# Nanobody variants against an Enterobacterales gene expression modulator

Target, a gene expression modulator from Enterobacterales (possibly a single domain): MQYARTMTKKDWLYILRQLRHKESLEKIIDKKNYELSDAELAVFWGAADHRLAELITGTLYDHVPVEIWRHVR

Starting nanobody, numbered sequentially: QVQLQESGGGLVQPGGSLRLSCAASGFTIEDYHMRWYRQAPGEEREFVAFILAITGRSNYADSVKGRFTISRDNGKNTLYLQMNSLKPEDTAVYFCVAYSDSGNLSWGQGTQVTVSS

All structures and binding changes here are computed predictions, not experimental observations.

## The surface around target Trp45

With His33Gln/Phe50Leu, the binder was expected to bind far less tightly. His33 had rested against target Trp45 and Asp49, and Phe50 against target Ile29, Asn33 and Trp45. The variant could not be placed reliably. Removing both rings probably left Trp45 poorly covered, though either change could have been responsible.

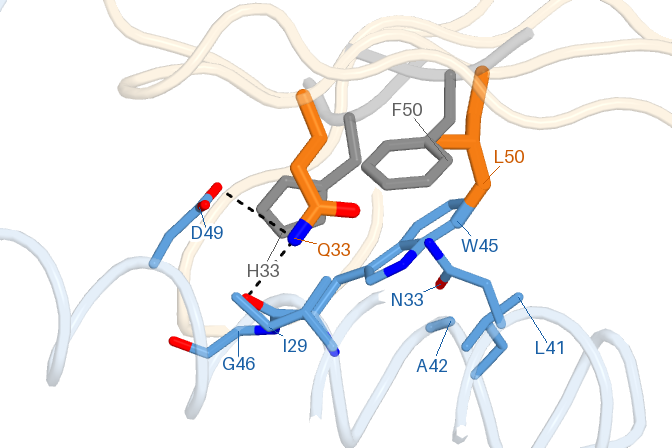
His33Gln/Phe50Leu near target Ile29, Asn33, Trp45 and Asp49, with old side chains gray, new ones orange and target residues blue. Here and below, any dashes link polar atoms that lie close in one sampled model; the text counts only contacts that most of the models share.

For Arg57Tyr/Tyr99Ser, predicted binding improved, and this variant became the running best. Tyr57 replaced a salt bridge to target Asp30 with a hydrogen bond, kept the packing on target Glu26 and Leu52, and added Ile29. A ring with a hydroxyl plausibly suited this partly greasy, partly acidic patch. Ser99 gave up the hydrogen bond to target Asp38 and only grazed target Ala42 and Trp45. Neither change was tested alone.

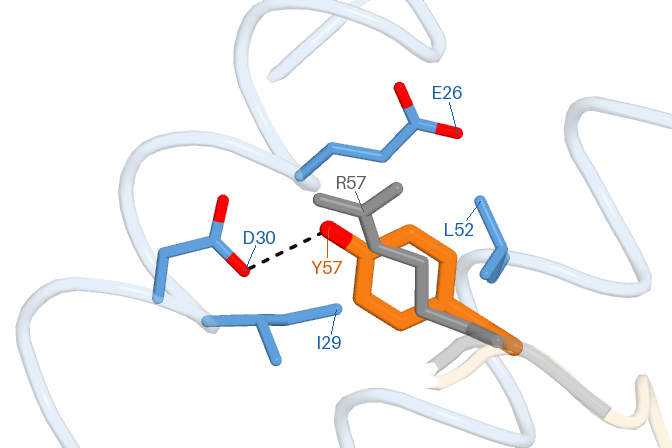
Arg57Tyr beside target Glu26, Ile29, Asp30 and Leu52.

Upon Phe50Trp/Ala53Val, the modelled complex formed less readily. Trp50 stayed on target Asn33 and Trp45 but lost Ile29, while Val53 kept the backbone hydrogen bond to target Asp49. The larger indole may have fitted less well, although the valine could also have contributed.

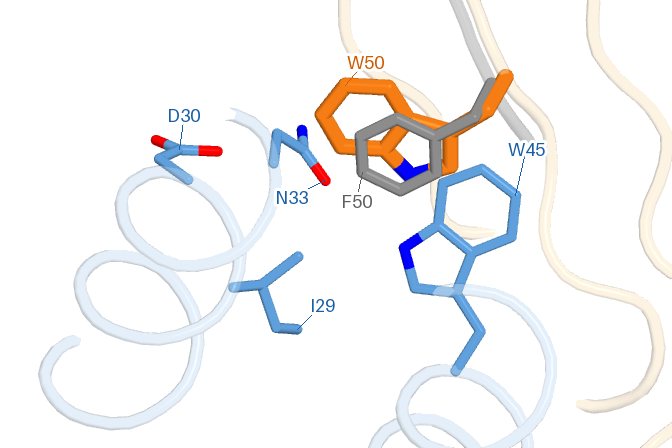
Phe50Trp among target Ile29, Asp30, Asn33 and Trp45.

## The CDR2 loop at target Asp49

Ile54Leu hardly moved predicted binding, and it was not carried forward. Leucine no longer packed against target Asp49, but kept the backbone hydrogen bond to it and the contacts with target Val64 and Trp69. The site apparently tolerated either branching pattern.

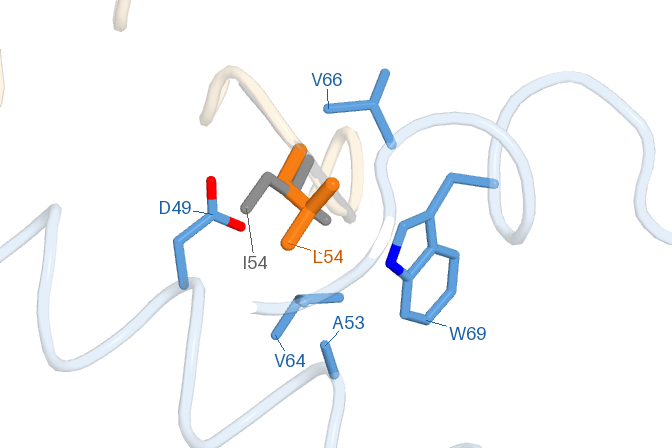
Ile54Leu near target Asp49, Val64 and Trp69.

With Leu52Tyr, the binder was expected to bind much more weakly, and no dependable binding pose emerged. The binder's Leu52 had nestled against target Trp45 and Asp49. This single change suggested a space too confined for a long, rigid ring.

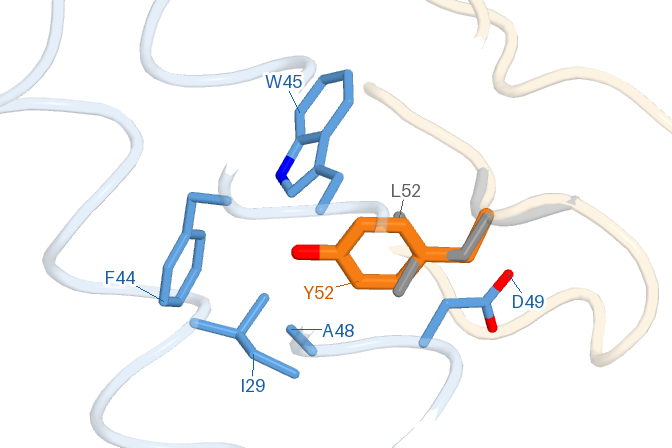
Leu52Tyr, laid onto the earlier design's pose, near target Trp45, Ala48 and Asp49.

## CDR2, CDR3 and the flanking patches

For Ile54Val/Ser99Asn, predicted binding deteriorated sharply. The shorter Val54 kept target Asp49 and Trp69 but no longer reached Val64. Asn99 packed on target Ala42 and hydrogen-bonded to its backbone, while binder Asp101 stopped packing on target Lys9 and Gly46. These modest shifts did not clearly explain so large a drop.

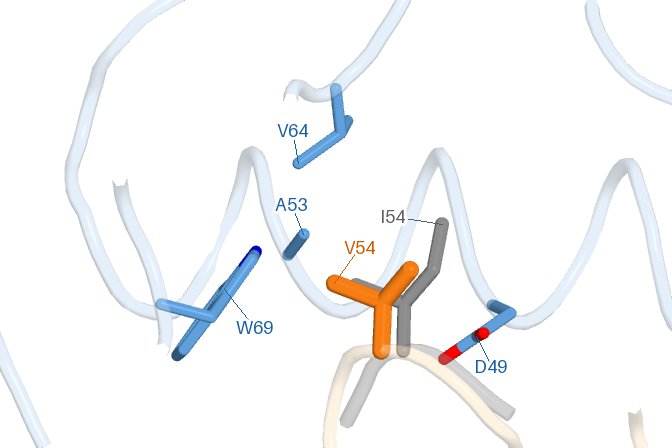
Ile54Val near target Asp49, Val64 and Trp69.

Upon Phe50Trp/Gly103Tyr, the modelled complex formed far less readily. Trp50 again lost target Ile29, this time touching Asp30. Gly103 had skimmed target Ala39, Ala42 and Val43, whereas tyrosine brushed only Ala42. Binder Arg35 and Tyr37 also loosened their hold on target Asp38. Both variants carrying Trp50 had now fared poorly, which cast suspicion on it without isolating it.

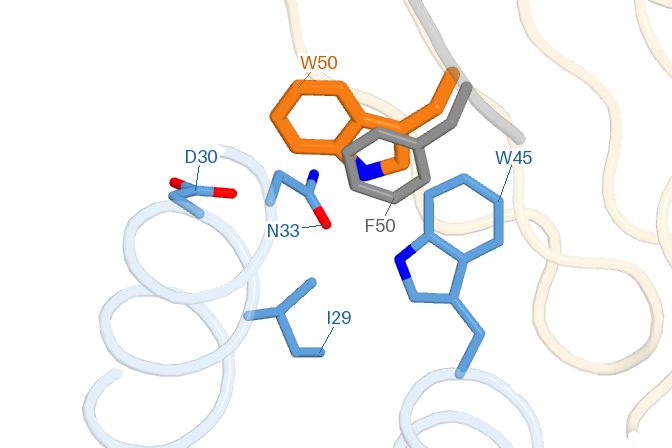
Phe50Trp beside target Ile29, Asp30, Asn33 and Trp45.

Thr55Leu/Tyr57Trp severely impaired predicted binding and left the binder's position uncertain. Thr55 had hydrogen-bonded to target Asp49 through both backbone and side chain, and Tyr57 to target Asp30. The changes removed both hydroxyls and added bulk, so lost polar pairing and crowding were each plausible causes.

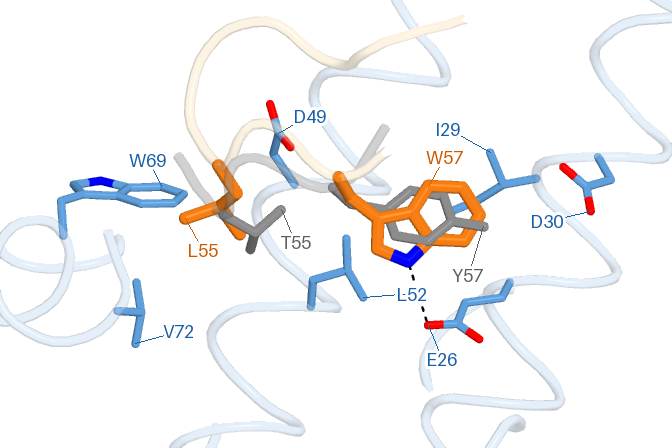
Thr55Leu/Tyr57Trp near target Glu26, Asp30, Asp49, Leu52 and Trp69.

With Ile54Leu/Tyr57Asp, the binder was expected to bind far less tightly. Leu54 kept the isoleucine's partners and added target Val72 and Arg73. Asp57 still touched target Leu52, but lost Ile29 and the hydrogen bond to Asp30, and put a negative charge beside target Glu26. Since Ile54Leu alone had been about neutral, the aspartate was the likely cause.

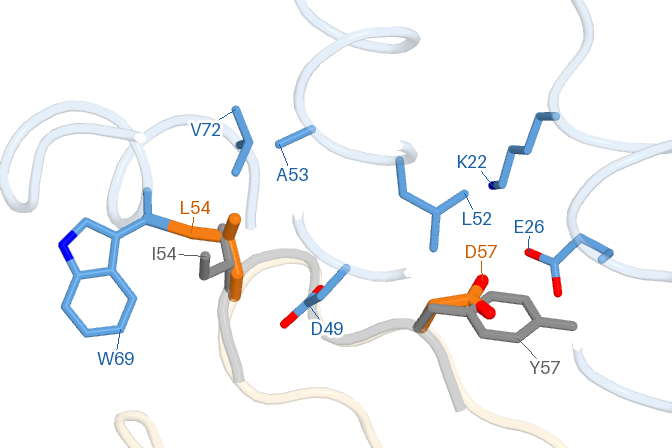
Ile54Leu/Tyr57Asp near target Glu26, Asp49, Leu52, Trp69 and Val72.

For Ile54Lys, predicted binding improved, making this the running best. Lysine kept the backbone hydrogen bond to target Asp49 and the packing on Asp49 and Trp69, but let go of target Val64. Its methylene chain could stand in for a hydrophobic residue, and its positive charge may have suited the acidic surroundings. No salt bridge from it appeared, however, so the contacts did not account for the gain.

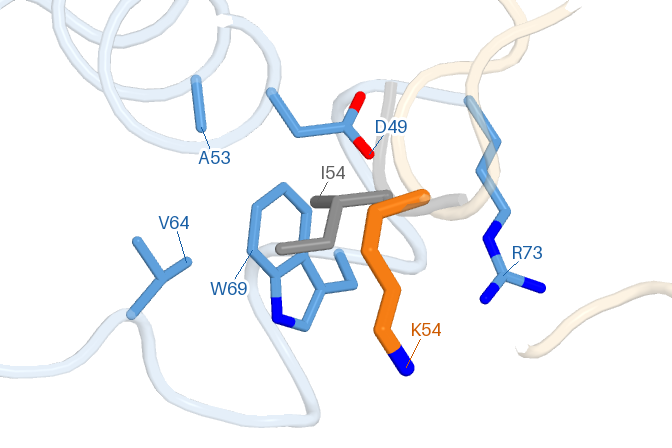
Ile54Lys near target Asp49, Val64, Trp69 and Arg73.

Upon Tyr57Met/Leu105Ile, the modelled complex formed less readily. Met57 preserved the packing on target Glu26, Ile29 and Leu52 but lost the hydrogen bond to Asp30. Ile105 stayed against target Asp38 and added Ala39. The missing hydroxyl was the more obvious cost, though the two changes were not separated.

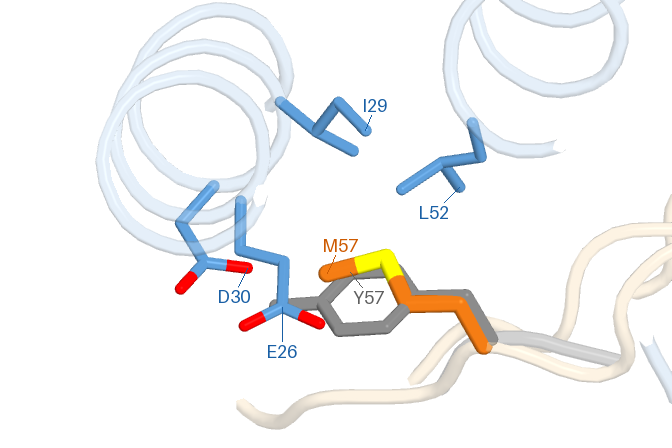
Tyr57Met beside target Glu26, Ile29, Asp30 and Leu52.

## The patch at target Asp38 and Ala42

Arg35Asn/Ser99Ile greatly weakened predicted binding, and the variant had no convincing pose. Arg35 had formed a salt bridge with target Asp38 while lying against Trp45, and a short, neutral asparagine was unlikely to fill both roles. Ile99 also brought a branched side chain to where serine had met target Ala42.

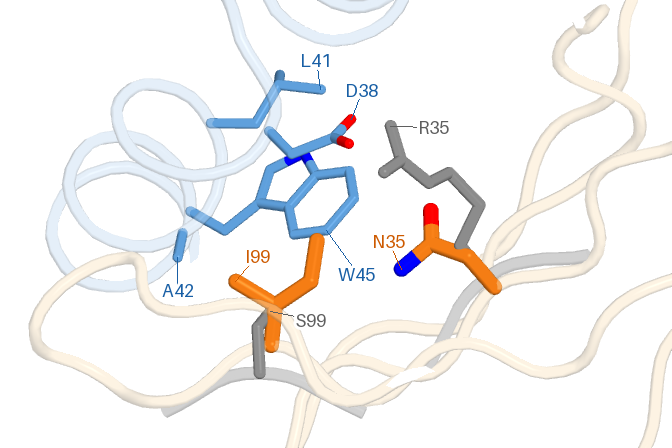
Arg35Asn/Ser99Ile, laid onto the earlier design's pose, near target Asp38, Leu41, Ala42 and Trp45.

With Arg35Leu/Asp101Tyr, the binder was expected to bind much less tightly. Leu35 still packed on target Trp45 but could not pair with Asp38. Tyr101 lost the salt bridge to target Lys9 and the contact with Gly46, making only a glancing contact with Ala42. In the framework, binder Arg45 also lost target Asp38, and Phe47 left target Asn33 and Tyr34. Both replacements of Arg35 thus pointed to a need for its charge, though each came with a second change.

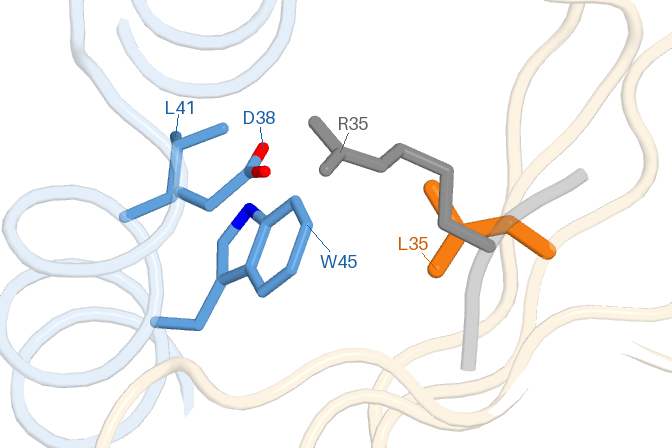
Arg35Leu near target Asp38, Leu41 and Trp45.

## The CDR2 turn and the base of CDR3

For Thr55Ile/Ser99Thr, predicted binding deteriorated. Ile55 extended its packing to target Ala53, Ile56, Trp69 and Val72 but lost the side-chain hydrogen bond to Asp49. Thr99 added target Trp45 to the contact with Ala42, and the salt bridge from binder Asp101 to target Lys9 disappeared. The extra packing apparently did not make up for the lost polar contacts.

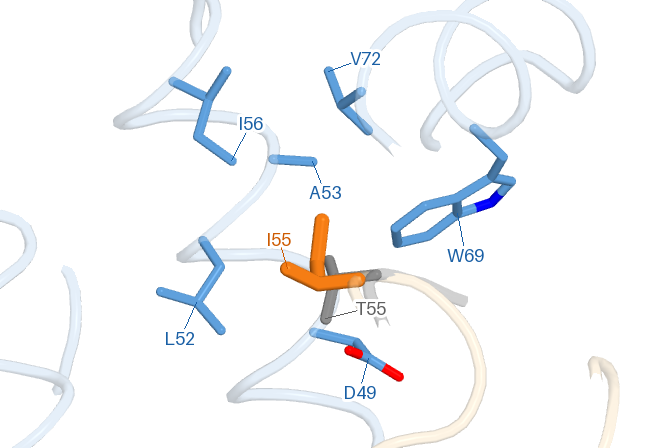
Thr55Ile among target Asp49, Leu52, Ala53, Ile56, Trp69 and Val72.

Upon Gly56Leu/Ser99Tyr, the modelled complex formed more readily, and this variant became the running best. Gly56 had made no consistent contact, whereas Leu56 lay against target Arg73. The restored Tyr99 hydrogen-bonded to target Asp38 and covered Asp38, Ala42 and Trp45. The gain came despite losing the salt bridges from binder Arg45 to target Asp38 and from binder Asp101 to target Lys9. Position 99 had now moved both ways in improved variants, always alongside another change, so its own contribution remained unresolved.

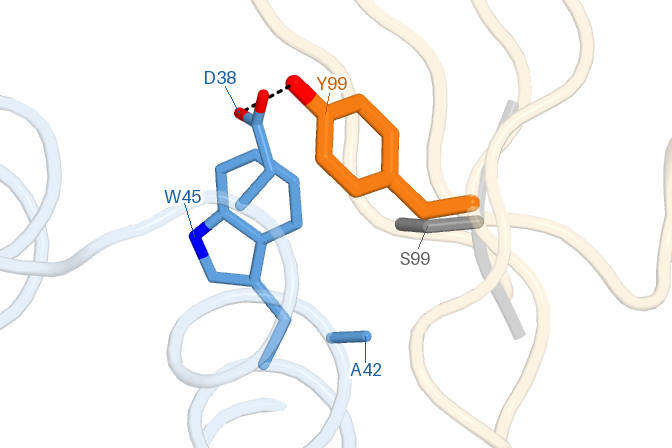
Ser99Tyr beside target Asp38, Ala42 and Trp45.

Leu52Pro badly impaired predicted binding, and no trustworthy pose was found. Proline would be expected to reduce the leucine's packing on target Trp45 and Asp49 and to constrain the backbone leading into the CDR2 turn. Together with the tyrosine result, this suggested that the site depended closely on leucine's size and shape.

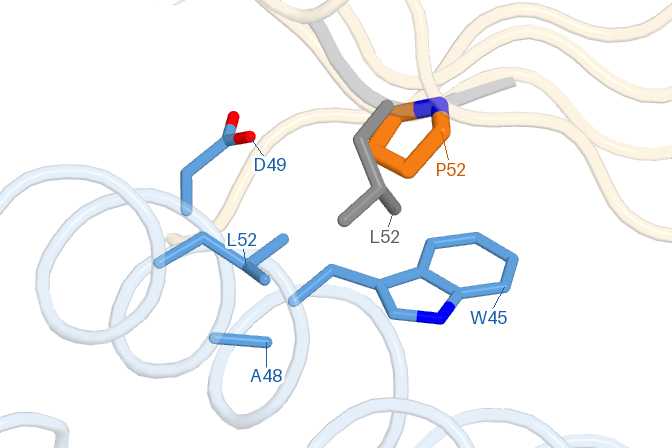
Leu52Pro, laid onto the earlier design's pose, near target Trp45, Ala48, Asp49 and Leu52.

## The whole interface

The best design overall carried Ile54Lys/Gly56Leu/Arg57Tyr, with position 99 back at its original tyrosine. It was predicted to bind far better than the starting nanobody, through a confidently modelled interface.

Final sequence: QVQLQESGGGLVQPGGSLRLSCAASGFTIEDYHMRWYRQAPGEEREFVAFILAKTLYSNYADSVKGRFTISRDNGKNTLYLQMNSLKPEDTAVYFCVAYSDSGNLSWGQGTQVTVSS

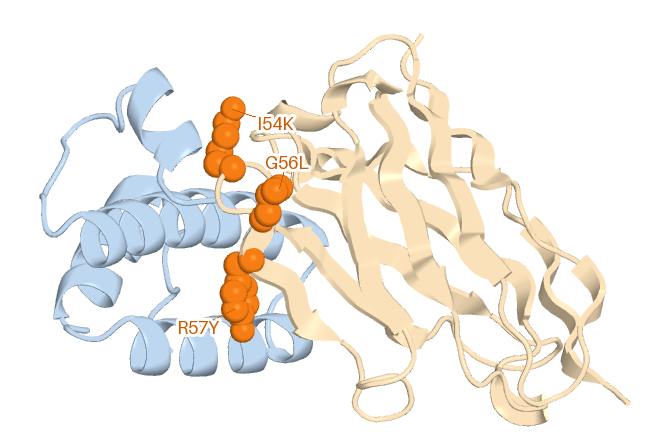
The final complex, with the target pale blue, the binder pale orange and side chains that differ from the start as orange spheres.

The predictions favored a binder that surrounded target Trp45 with close-fitting side chains and gave the nearby aspartates polar partners. Binder His33, Phe50 and Leu52 covered Trp45, with the clearest case for keeping Leu52. Target Asp38 was served by a long cationic residue at binder position 35 and the hydroxyls of Tyr37 and Tyr99, although serine at 99 was also tolerated. Target Asp49 was held by the backbone of binder residues 53 to 55 and the small hydroxyl side chain of Thr55.

At the edges, the predictions favored lysine at binder position 54 against target Trp69, and a ring with a hydrogen-bond donor at 57 to span target Ile29, Leu52 and Asp30. Leucine at 56 was compatible with packing on target Arg73. They argued against tyrosine or proline at binder position 52 and an acid at 57. More tentatively, since the evidence came from paired changes, they disfavored tryptophan at 50, removing the charge at 35, and trading the hydroxyls at 55 or 57 for hydrophobic bulk.